The target was an antitoxin Xre/MbcA/ParS-like toxin-binding domain-containing protein from the bacterium Croceicoccus pelagius, and the sequence used may be one domain of it. Antitoxins of this kind generally neutralise a partner toxin. The binder was a nanobody, a single antibody domain that contacts its target mainly through three loops, CDR1 to CDR3. Everything reported here, structures and binding effects alike, was predicted by computation, and nothing was measured. Residues were numbered sequentially along each chain, not by an antibody scheme.

Target sequence: MLSANVAIGIRQVTRNFLYSPAELTDRLDLHFNEATVLKLNKLKTRALLSSIVDDLRVIVGDRSVVNWIRASNPSFEGRSAIEVMLGDAHGVERVQRYVKAVAINPW

Starting nanobody: QVQLVESGGGLVQAGGSLRLSCAASGRNFSIVKMGWFRQAQGKEREFVATIFWNTGRTYYTNSVKGRFTISRDDATNTVYLQMNSLKPEDTAIYYCAAMVLDIDPDTGQKSIIDYWGQGTQVTVSS

Folding the sequences together gives this model.
């Protein structure tokens, strides 16, 4: 954690912010039913999804966020992150933890 | 499909230097991160270094910090490992790895896939 923490801490401290429900819908290209299931008006959900979006922008770039979230992922047993978020109890939290780990940990 | 082609291994005296290269090729893919692992005879494969493709952010295992440098050339989809101050304990097969967002050109199916190279031997003599 020392070396990774120092690099992350310097850059991460300055830019956490909360996307609106409309911004999350746009950046994740959510269908109406997906946006409804995710309950974007809940502050905790907005915070978790904002963290996911911000980390993914760093990892894959703005243009690939949508592709990443809908891609088959071995870490989700072949499901996509969007399927996990819509289908699992605490699925958004699970995806947030996974994306944070990819962004922070070496491998 | 993505292919990883490694080069640059060989025999070197302790204190010497080597530079490993690994080029990724294919269609319709985006590199998330690339890295190097190594496996000494009789031991498990261990993490050496990683570079995140978009930001250039790097990570190293403790035993190589200050001696090894990972870098990339975005134009050629190539990752490098500059290994300085080599020690006999660095002797291993070095494997390139890539985490890739892959898009099947026929179906449009999107997948996150780890690819591995075949490895290149690095031998550091006393």
């Amino acid at each position: 954690m020392l070396s990774a923490n120092v690099a992350i801490g310097i850059r991460q401290v300055t830019r956490n912010f909360l996307y609106s429900p409309a911004e999350l819908t746009d950046r994740l290209d959510l269908h109406f039913n997906e946006a409804t299931v995710l309950k974007l008006n809940k502050l905790k959900t907005r915070a978790l999804l904002s963290s996911i979006v911000d980390d993914l922008r760093v990892i894959v770039g703005d243009r690939s966020v949508v592709n990443w979230i809908r891609a088959s992922n071995p870490s989700f047993e072949g499901r996509s992150a969007i399927e996990v978020m819509l289908g699992d109890a605490h699925g958004v939290e699970r995806v947030q933890r996974y994306v944070k780990a990819v962004a922070i940990n070496p491998w | 499909q993505v292919q990883l082609v490694e080069s640059g291994g060989g025999l070197v005296q302790a204190g010497g230097s080597l530079r490993l290269s690994c080029a990724a090729s294919g269609r319709n893919f985006s590199i998330v991160k690339m890295g190097w692992f190594r496996q000494a005879q009789g031991k498990e494969r261990e993490f050496v270094a990683t570079i995140f493709w978009n930001t250039g952010r790097t990570y190293y295992t403790n035993s190589v910090k200050g001696r090894f440098t990972i870098s990339r050339d975005d134009a050629t989809n190539t990752v490098y490992l500059q290994m300085n101050s080599l020690k006999p304990e660095d002797t291993a097969i070095y494997y390139c790895a890539a985490m890739v967002l892959d898009i099947d050109p026929d179906t449009g199916q999107k997948s996150i896939i780890d690819y591995w190279g075949q490895g290149t031997q690095v031998t550091v003599s006393s």

The site combined helical residues of the target (Arg57 to Val60, Asn67, Trp68, Tyr98 and Val102 to Ile104) with loop residues (Gly61, Ala71 to Pro74 and Asn105 to Trp107). Much of it was apolar, with two exposed tryptophans, Trp68 and Trp107. In the starting model, binder residues Lys33, Phe37, Thr50, Ala97 and Met99 gathered around Trp107, while Leu101, Lys110 and Ile112 of CDR3 lay along the stretch from Asn67 to Asn73.

## Design 1: isoleucine 112 to glutamine

Ile112, in CDR3, packed against the target's Trp68, Ala71 and Asn73 and shared a backbone hydrogen bond with Ser72. The swap was predicted to be strongly deleterious, and the starting nanobody remained the best design so far. The model gave no reliable placement for Gln112; a polar amide probably suited this largely apolar surface poorly.

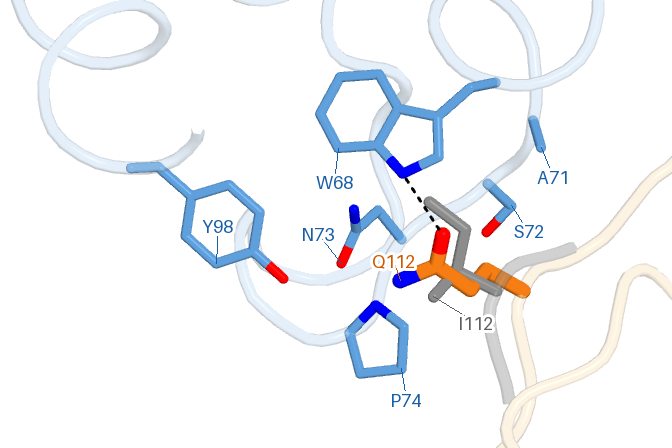
Isoleucine 112 to glutamine, with the old side chain in gray, the new one in orange and the target's Trp68, Ala71, Ser72, Asn73, Pro74 and Tyr98 in blue. The close-ups each come from a single predicted structure, whose polar contacts are dashed; the discussion ignores those that don't recur across predictions.

## Design 2: tyrosine 59 to tryptophan and leucine 101 to histidine

Tyr59, in CDR2, packed on the target's Ile104 and Pro106; Leu101, in CDR3, packed on Asn67 and Trp68. With both swaps the nanobody was expected to be a much weaker binder and was set aside. Neither new side chain was placed reliably, so the harm could not be assigned to one of them, though histidine is more polar than the leucine it replaced.

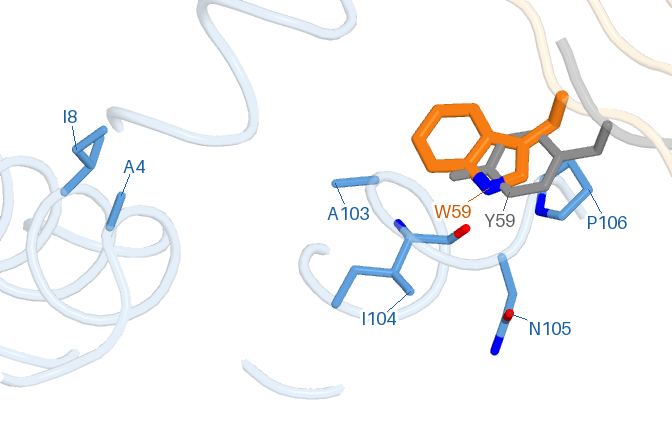
Tyrosine 59 to tryptophan, shown with the target's Ala4, Ile8, Ala103, Ile104, Asn105 and Pro106.

## Design 3: arginine 57 to aspartate

Arg57, in CDR2, made only marginal contact with the target's Ala103. Its swap ranked lower in the predictions, so the starting nanobody was kept. Asp57 had no lasting contact and the whole pose shifted: Lys33 gained hydrogen bonds to the backbone of Val102 and Asn105, and Phe52 moved from Val102 to Val58, but Tyr59 lost Pro106 and Lys110 lost Asn67. The reversed charge may have contributed, although so slight an original contact does not explain the result.

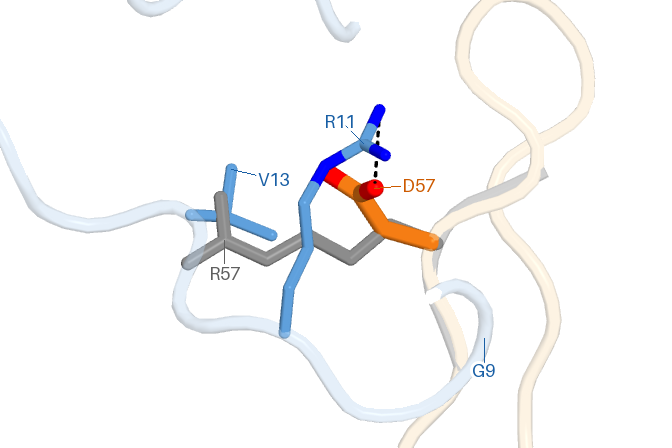
Arginine 57 to aspartate, with the old binder laid onto the new pose and the target's Gly9, Arg11 and Val13 drawn.

## Design 4: methionine 34 to leucine

Met34, in CDR1, just reached the target's Trp107. Replacing it with leucine, another apolar residue, was predicted to be strongly deleterious, and the swap was not carried forward. Leu34 could not be placed with confidence, and the contacts offer no explanation for so large an effect.

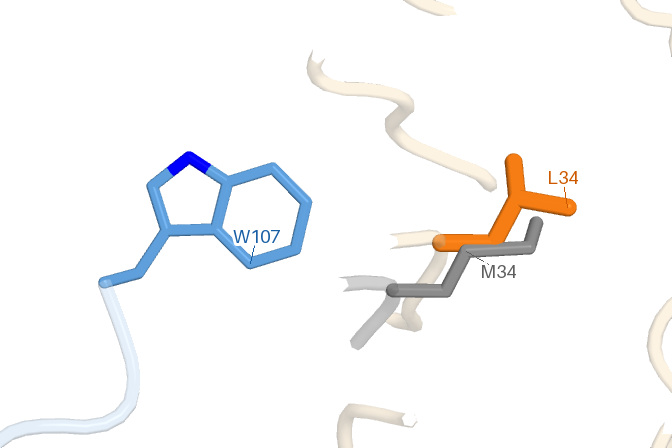
Methionine 34 to leucine, beside the target's Trp107.

## Design 5: lysine 33 to serine

Lys33, in CDR1, packed on the target's Trp107 while its side chain hydrogen-bonded to the backbone of Pro106. A much weaker binder was expected after this swap, and lysine was retained. The position of Ser33 was unreliable; its short side chain probably could not replace the reach of lysine.

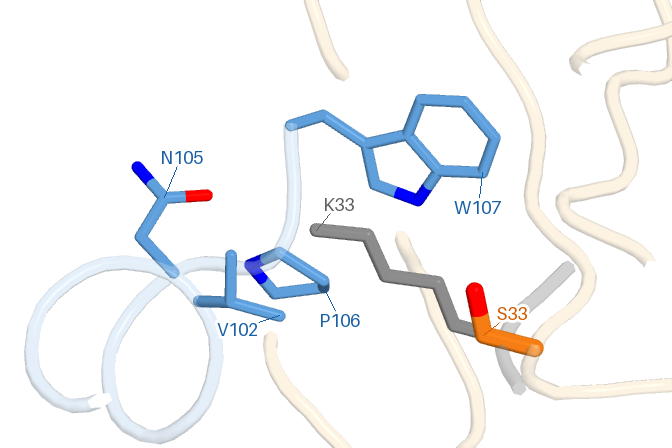
Lysine 33 to serine, with the target's Val102, Asn105, Pro106 and Trp107.

## Design 6: asparagine 54 to lysine

Asn54, in CDR2, packed on the target's Val60. This swap was predicted to be neutral, and the best design so far was left unchanged. Lys54 kept the Val60 contact, which may be why little changed, even though Met99 lost its packing on Trp107.

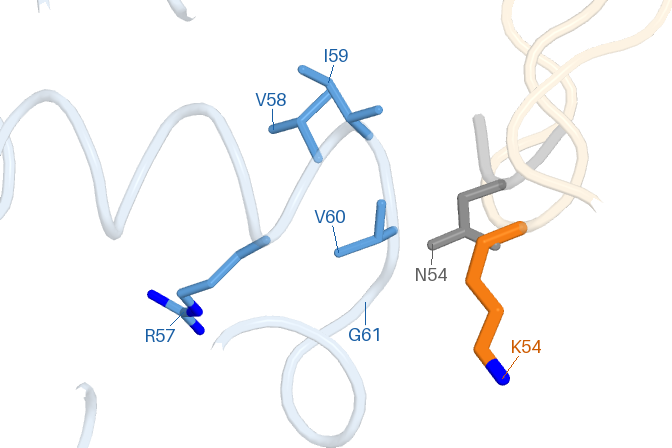
Asparagine 54 to lysine, near the target's Arg57, Val58, Ile59, Val60 and Gly61.

## Design 7: arginine 57 to lysine and serine 111 to threonine

Arg57 made its marginal contact with the target's Ala103, and Ser111, in CDR3, lay at the edge of Ala71 and Ser72. Together the two swaps ranked lower in the predictions, and neither was adopted. Both are conservative, and neither new residue had a trustworthy position, so the contacts explain nothing here and the two effects cannot be separated.

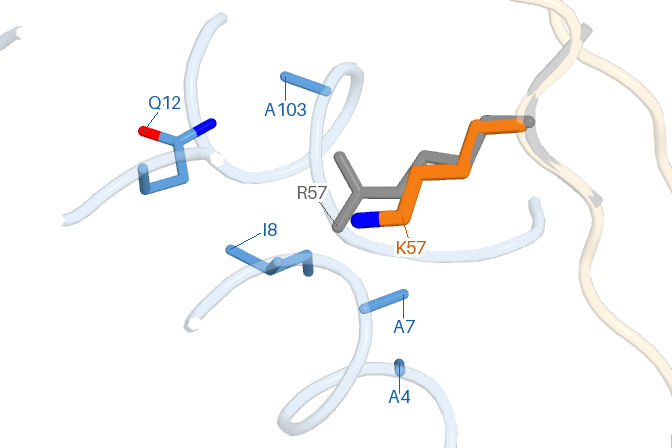
Arginine 57 to lysine, with the variant laid onto the earlier design's pose and the target's Ala4, Ala7, Ile8, Gln12 and Ala103 drawn.

## Design 8: threonine 55 to valine and isoleucine 112 to phenylalanine

Thr55, in CDR2, packed on the target's Val58; Ile112 held the contacts described for Design 1. This pair was predicted to be strongly beneficial and became the best design so far. Val55 stayed on Val58, while Phe112 reached a different set of residues: Ile59, Val60, Trp68, Tyr98 and Val102. Lys33 also gained hydrogen bonds to the backbone of Val102 and Asn105. The large aromatic ring probably suited this apolar, aromatic-lined patch, but the pair alone does not apportion the gain.

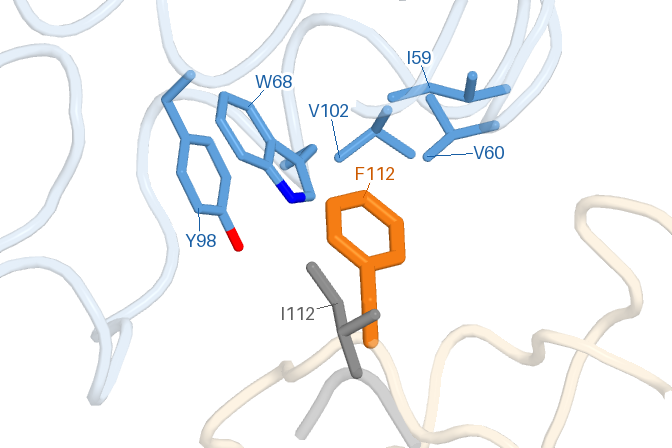
Isoleucine 112 to phenylalanine, with the old binder laid onto the new pose and the target's Ile59, Val60, Trp68, Tyr98 and Val102 drawn.

## Design 9: phenylalanine 112 to leucine

Phe112 now packed on the target's Ile59, Val60, Trp68, Tyr98 and Val102. Its swap to leucine was expected to give a much weaker binder, so phenylalanine stayed. Leu112 had no dependable placement; it is apolar but smaller and lacks the aromatic ring, which probably left the patch less well filled.

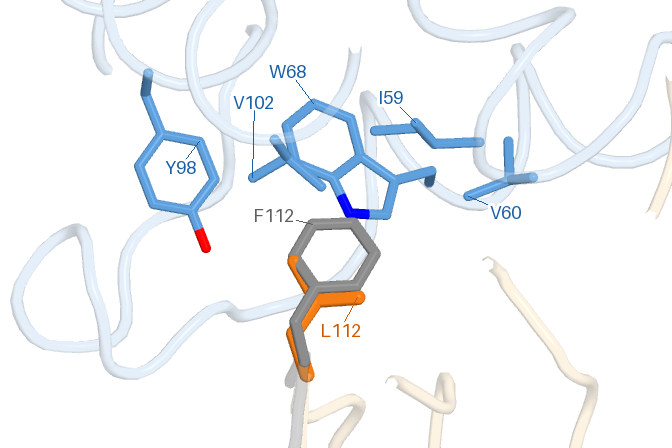
Phenylalanine 112 to leucine, laid onto the earlier design's pose, with the target's Ile59, Val60, Trp68, Tyr98 and Val102.

## Design 10: isoleucine 103 to threonine

Ile103, in CDR3, had no lasting contact with the target. The swap was predicted to be beneficial and was carried forward. Thr103 did not touch the target either, though Lys110 regained packing on Asn67. The contacts give little explanation; a more polar side chain may simply be better suited to a position away from the interface.

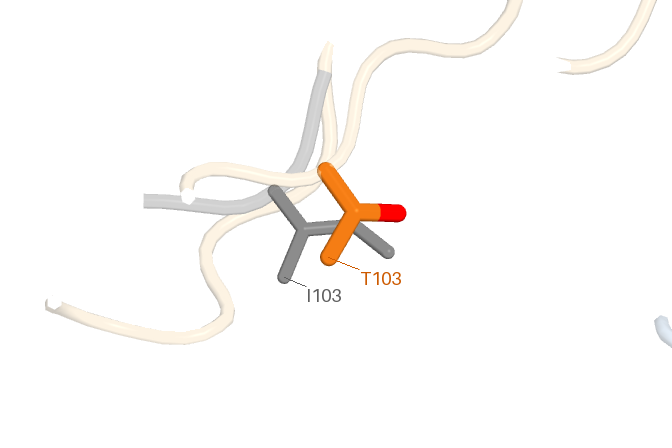
Isoleucine 103 to threonine, where no target residue lies close enough to be drawn.

## Design 11: phenylalanine 112 to tyrosine

Phe112 still packed on the same five target residues. Adding a hydroxyl to its ring was predicted to be strongly deleterious, and the swap was dropped. Tyr112 was not placed reliably, but the added polar group was probably unwelcome in this apolar pocket.

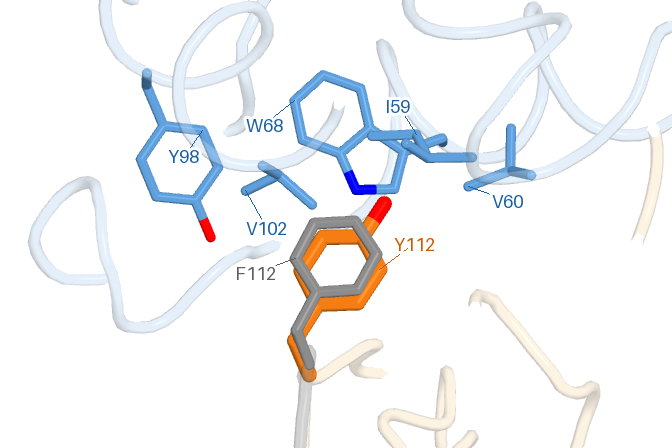
Phenylalanine 112 to tyrosine, laid onto the earlier design's pose, with the target's Ile59, Val60, Trp68, Tyr98 and Val102.

## Design 12: tyrosine 59 to leucine and lysine 110 to aspartate

Tyr59 packed on the target's Pro106, and Lys110, in CDR3, packed on Asn67 and Ala71 while sharing a backbone hydrogen bond with Ser72. The pair ranked lower in the predictions and was not kept. Leu59 held Pro106; Asp110 kept Ala71 and the backbone bond but lost Asn67. That shorter, oppositely charged side chain may have contributed, though the pair leaves the cause open.

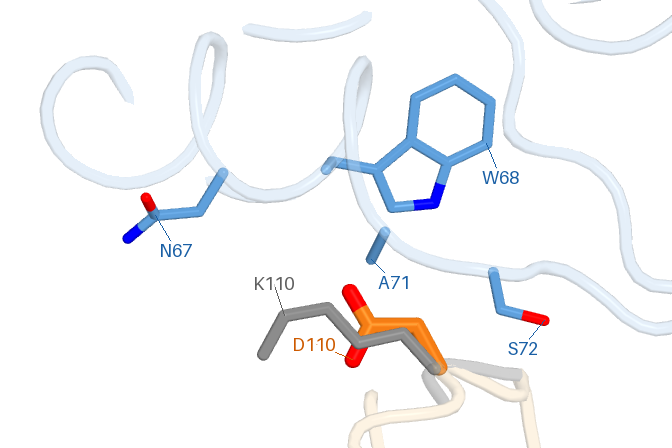
Lysine 110 to aspartate, with the target's Asn67, Trp68, Ala71 and Ser72.

## Design 13: threonine 50 to methionine

Thr50, in CDR2, packed on the target's Pro106 and Trp107, and its side chain hydrogen-bonded to the backbone of Pro106. The swap was predicted to be deleterious, and threonine was retained. Met50 kept the packing but not the hydrogen bond, a likely cost of losing the hydroxyl. Tyr59 also lost Pro106, and Asp114 lost Trp107.

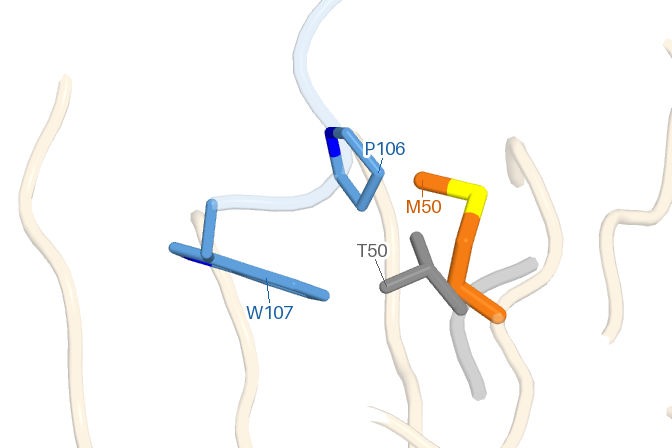
Threonine 50 to methionine, with the target's Pro106 and Trp107.

## Design 14: lysine 110 to valine

Lys110 packed on the target's Asn67 and Ala71 and paired with Ser72 through the backbone. With valine here, a stronger binder was expected, and the swap was carried forward. Val110 kept the backbone bond and packed on Trp68, Ala71 and Asn73; a compact apolar side chain probably suited the surface beside Trp68 better than a charged one.

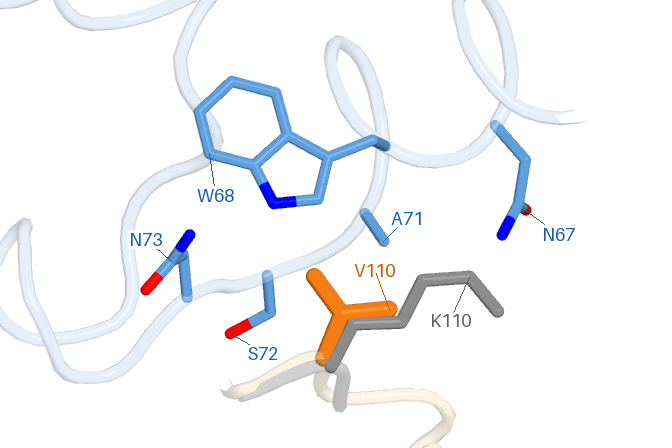
Lysine 110 to valine, with the target's Asn67, Trp68, Ala71, Ser72 and Asn73.

## Design 15: phenylalanine 52 to tyrosine and methionine 99 to leucine

Phe52, in CDR2, packed on the target's Val58, Ile59 and Ala103; Met99, in CDR3, packed on Trp107. The two swaps together were predicted to be deleterious and were left out. Tyr52 kept its packing and added hydrogen bonds to the backbone of Val102, Ala103 and Asn105, but Leu99 only grazed Trp107, and Ser111 and Asp114 lost their contacts with Pro74 and Trp107. The weakened packing on Trp107 may have outweighed the new bonds, though the swaps were not tested apart.

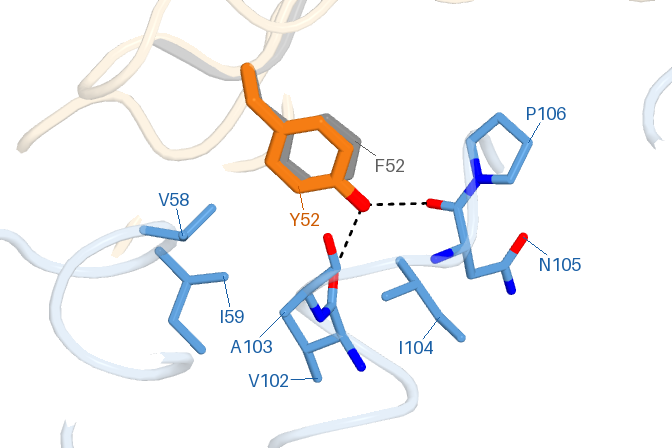
Phenylalanine 52 to tyrosine, with the old binder laid onto the new pose and the target's Val58, Ile59, Val102, Ala103, Ile104, Asn105 and Pro106 drawn.

## Design 16: tyrosine 59 to arginine and phenylalanine 112 to tyrosine

Tyr59 packed on the target's Pro106, and Phe112 filled its patch of five residues. This combination was expected to be a much weaker binder and was rejected. Arg59 kept Pro106. Tyr112 hydrogen-bonded to Trp68 but lost its packing there and on Val60, and Thr50 lost its bond to Pro106. The tyrosine at 112 had already ranked far lower alone in Design 11, so its polar hydroxyl probably contributed; the effect of Arg59 remains unknown.

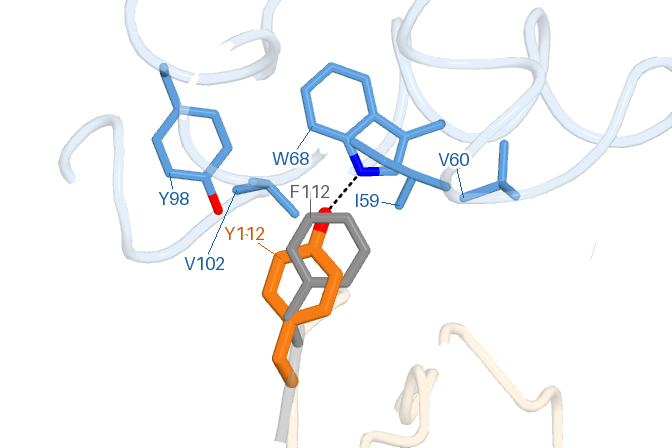
Phenylalanine 112 to tyrosine, with the target's Ile59, Val60, Trp68, Tyr98 and Val102.

## Design 17: valine 110 to tyrosine

Val110 packed on the target's Trp68, Ala71 and Asn73 and kept the backbone bond with Ser72. Its swap ranked lower in the predictions, and valine stayed. Tyr110 retained the backbone bond, Trp68 and Ala71, and exchanged Asn73 for Asn67, while Lys33 gained a bond to the backbone of Val102. The contacts do not clearly show a loss; the larger, more polar side chain may have fitted less well.

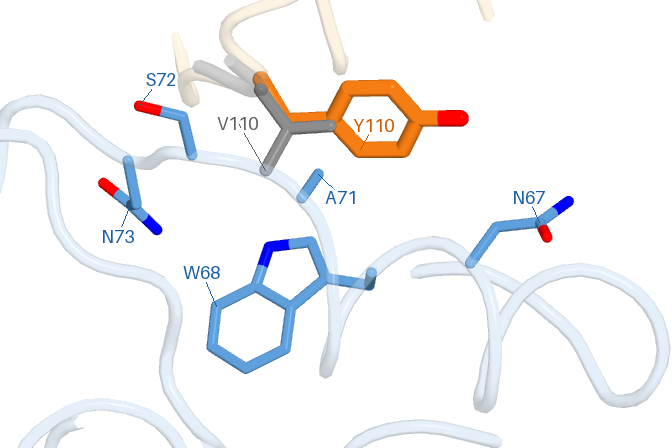
Valine 110 to tyrosine, with the target's Asn67, Trp68, Ala71, Ser72 and Asn73.

## Design 18: serine 111 to lysine

Ser111 packed on the target's Pro74. The swap was predicted to be neutral, and serine was kept. Lys111 held the same contact, which fits the absence of a clear change.

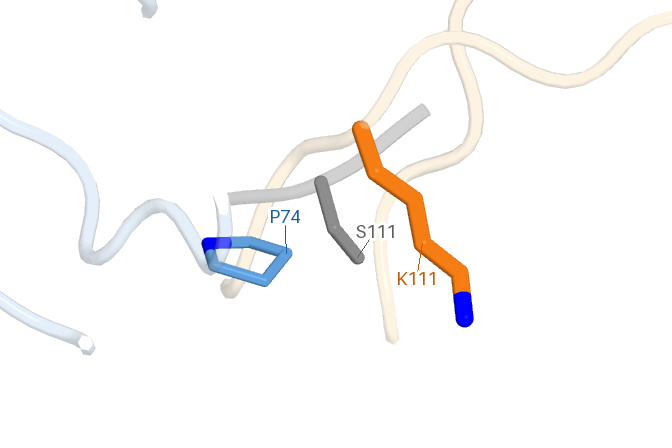
Serine 111 to lysine, beside the target's Pro74.

## The final design and what the target wants

Design 14 was the overall best, and it was predicted to be a much stronger binder than the starting nanobody. It differed from the start by valine 55, threonine 103, valine 110 and phenylalanine 112.

Final nanobody: QVQLVESGGGLVQAGGSLRLSCAASGRNFSIVKMGWFRQAQGKEREFVATIFWNVGRTYYTNSVKGRFTISRDDATNTVYLQMNSLKPEDTAIYYCAAMVLDTDPDTGQVSFIDYWGQGTQVTVSS

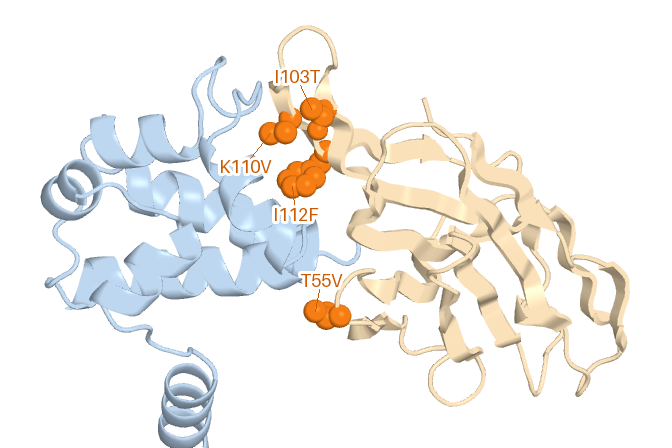
The whole final complex, with the target in pale blue, the binder in pale orange and the side chains that differ from the start as orange spheres.

The predictions favored a large, purely apolar aromatic side chain at position 112, facing the target's Ile59, Val60, Trp68, Tyr98 and Val102. Leucine and tyrosine there each ranked far lower than phenylalanine, and glutamine ranked far below the original isoleucine. At 110, compact valine was favored over both lysine and tyrosine beside Trp68; aspartate also fared poorly, but only alongside another swap.

Around Pro106 and Trp107, the predictions favored keeping lysine at 33 and threonine at 50, whose side chains combined packing with hydrogen bonds to the target's backbone. Methionine at 34 was also worth keeping, for reasons the contacts do not show. Positions 54 and 111 accepted lysine without a clear change. Threonine at 103 was favored although it touched nothing.

Other lessons are less certain. Aspartate at 57 was unfavorable, while lysine there was tried only in a pair. The changes at 52, 55, 59, 99 and 101 were likewise never isolated. Overall, the predictions advise against placing polar groups in the apolar patch under residue 112, and against giving up the side-chain hydrogen bonds near Pro106 for packing alone.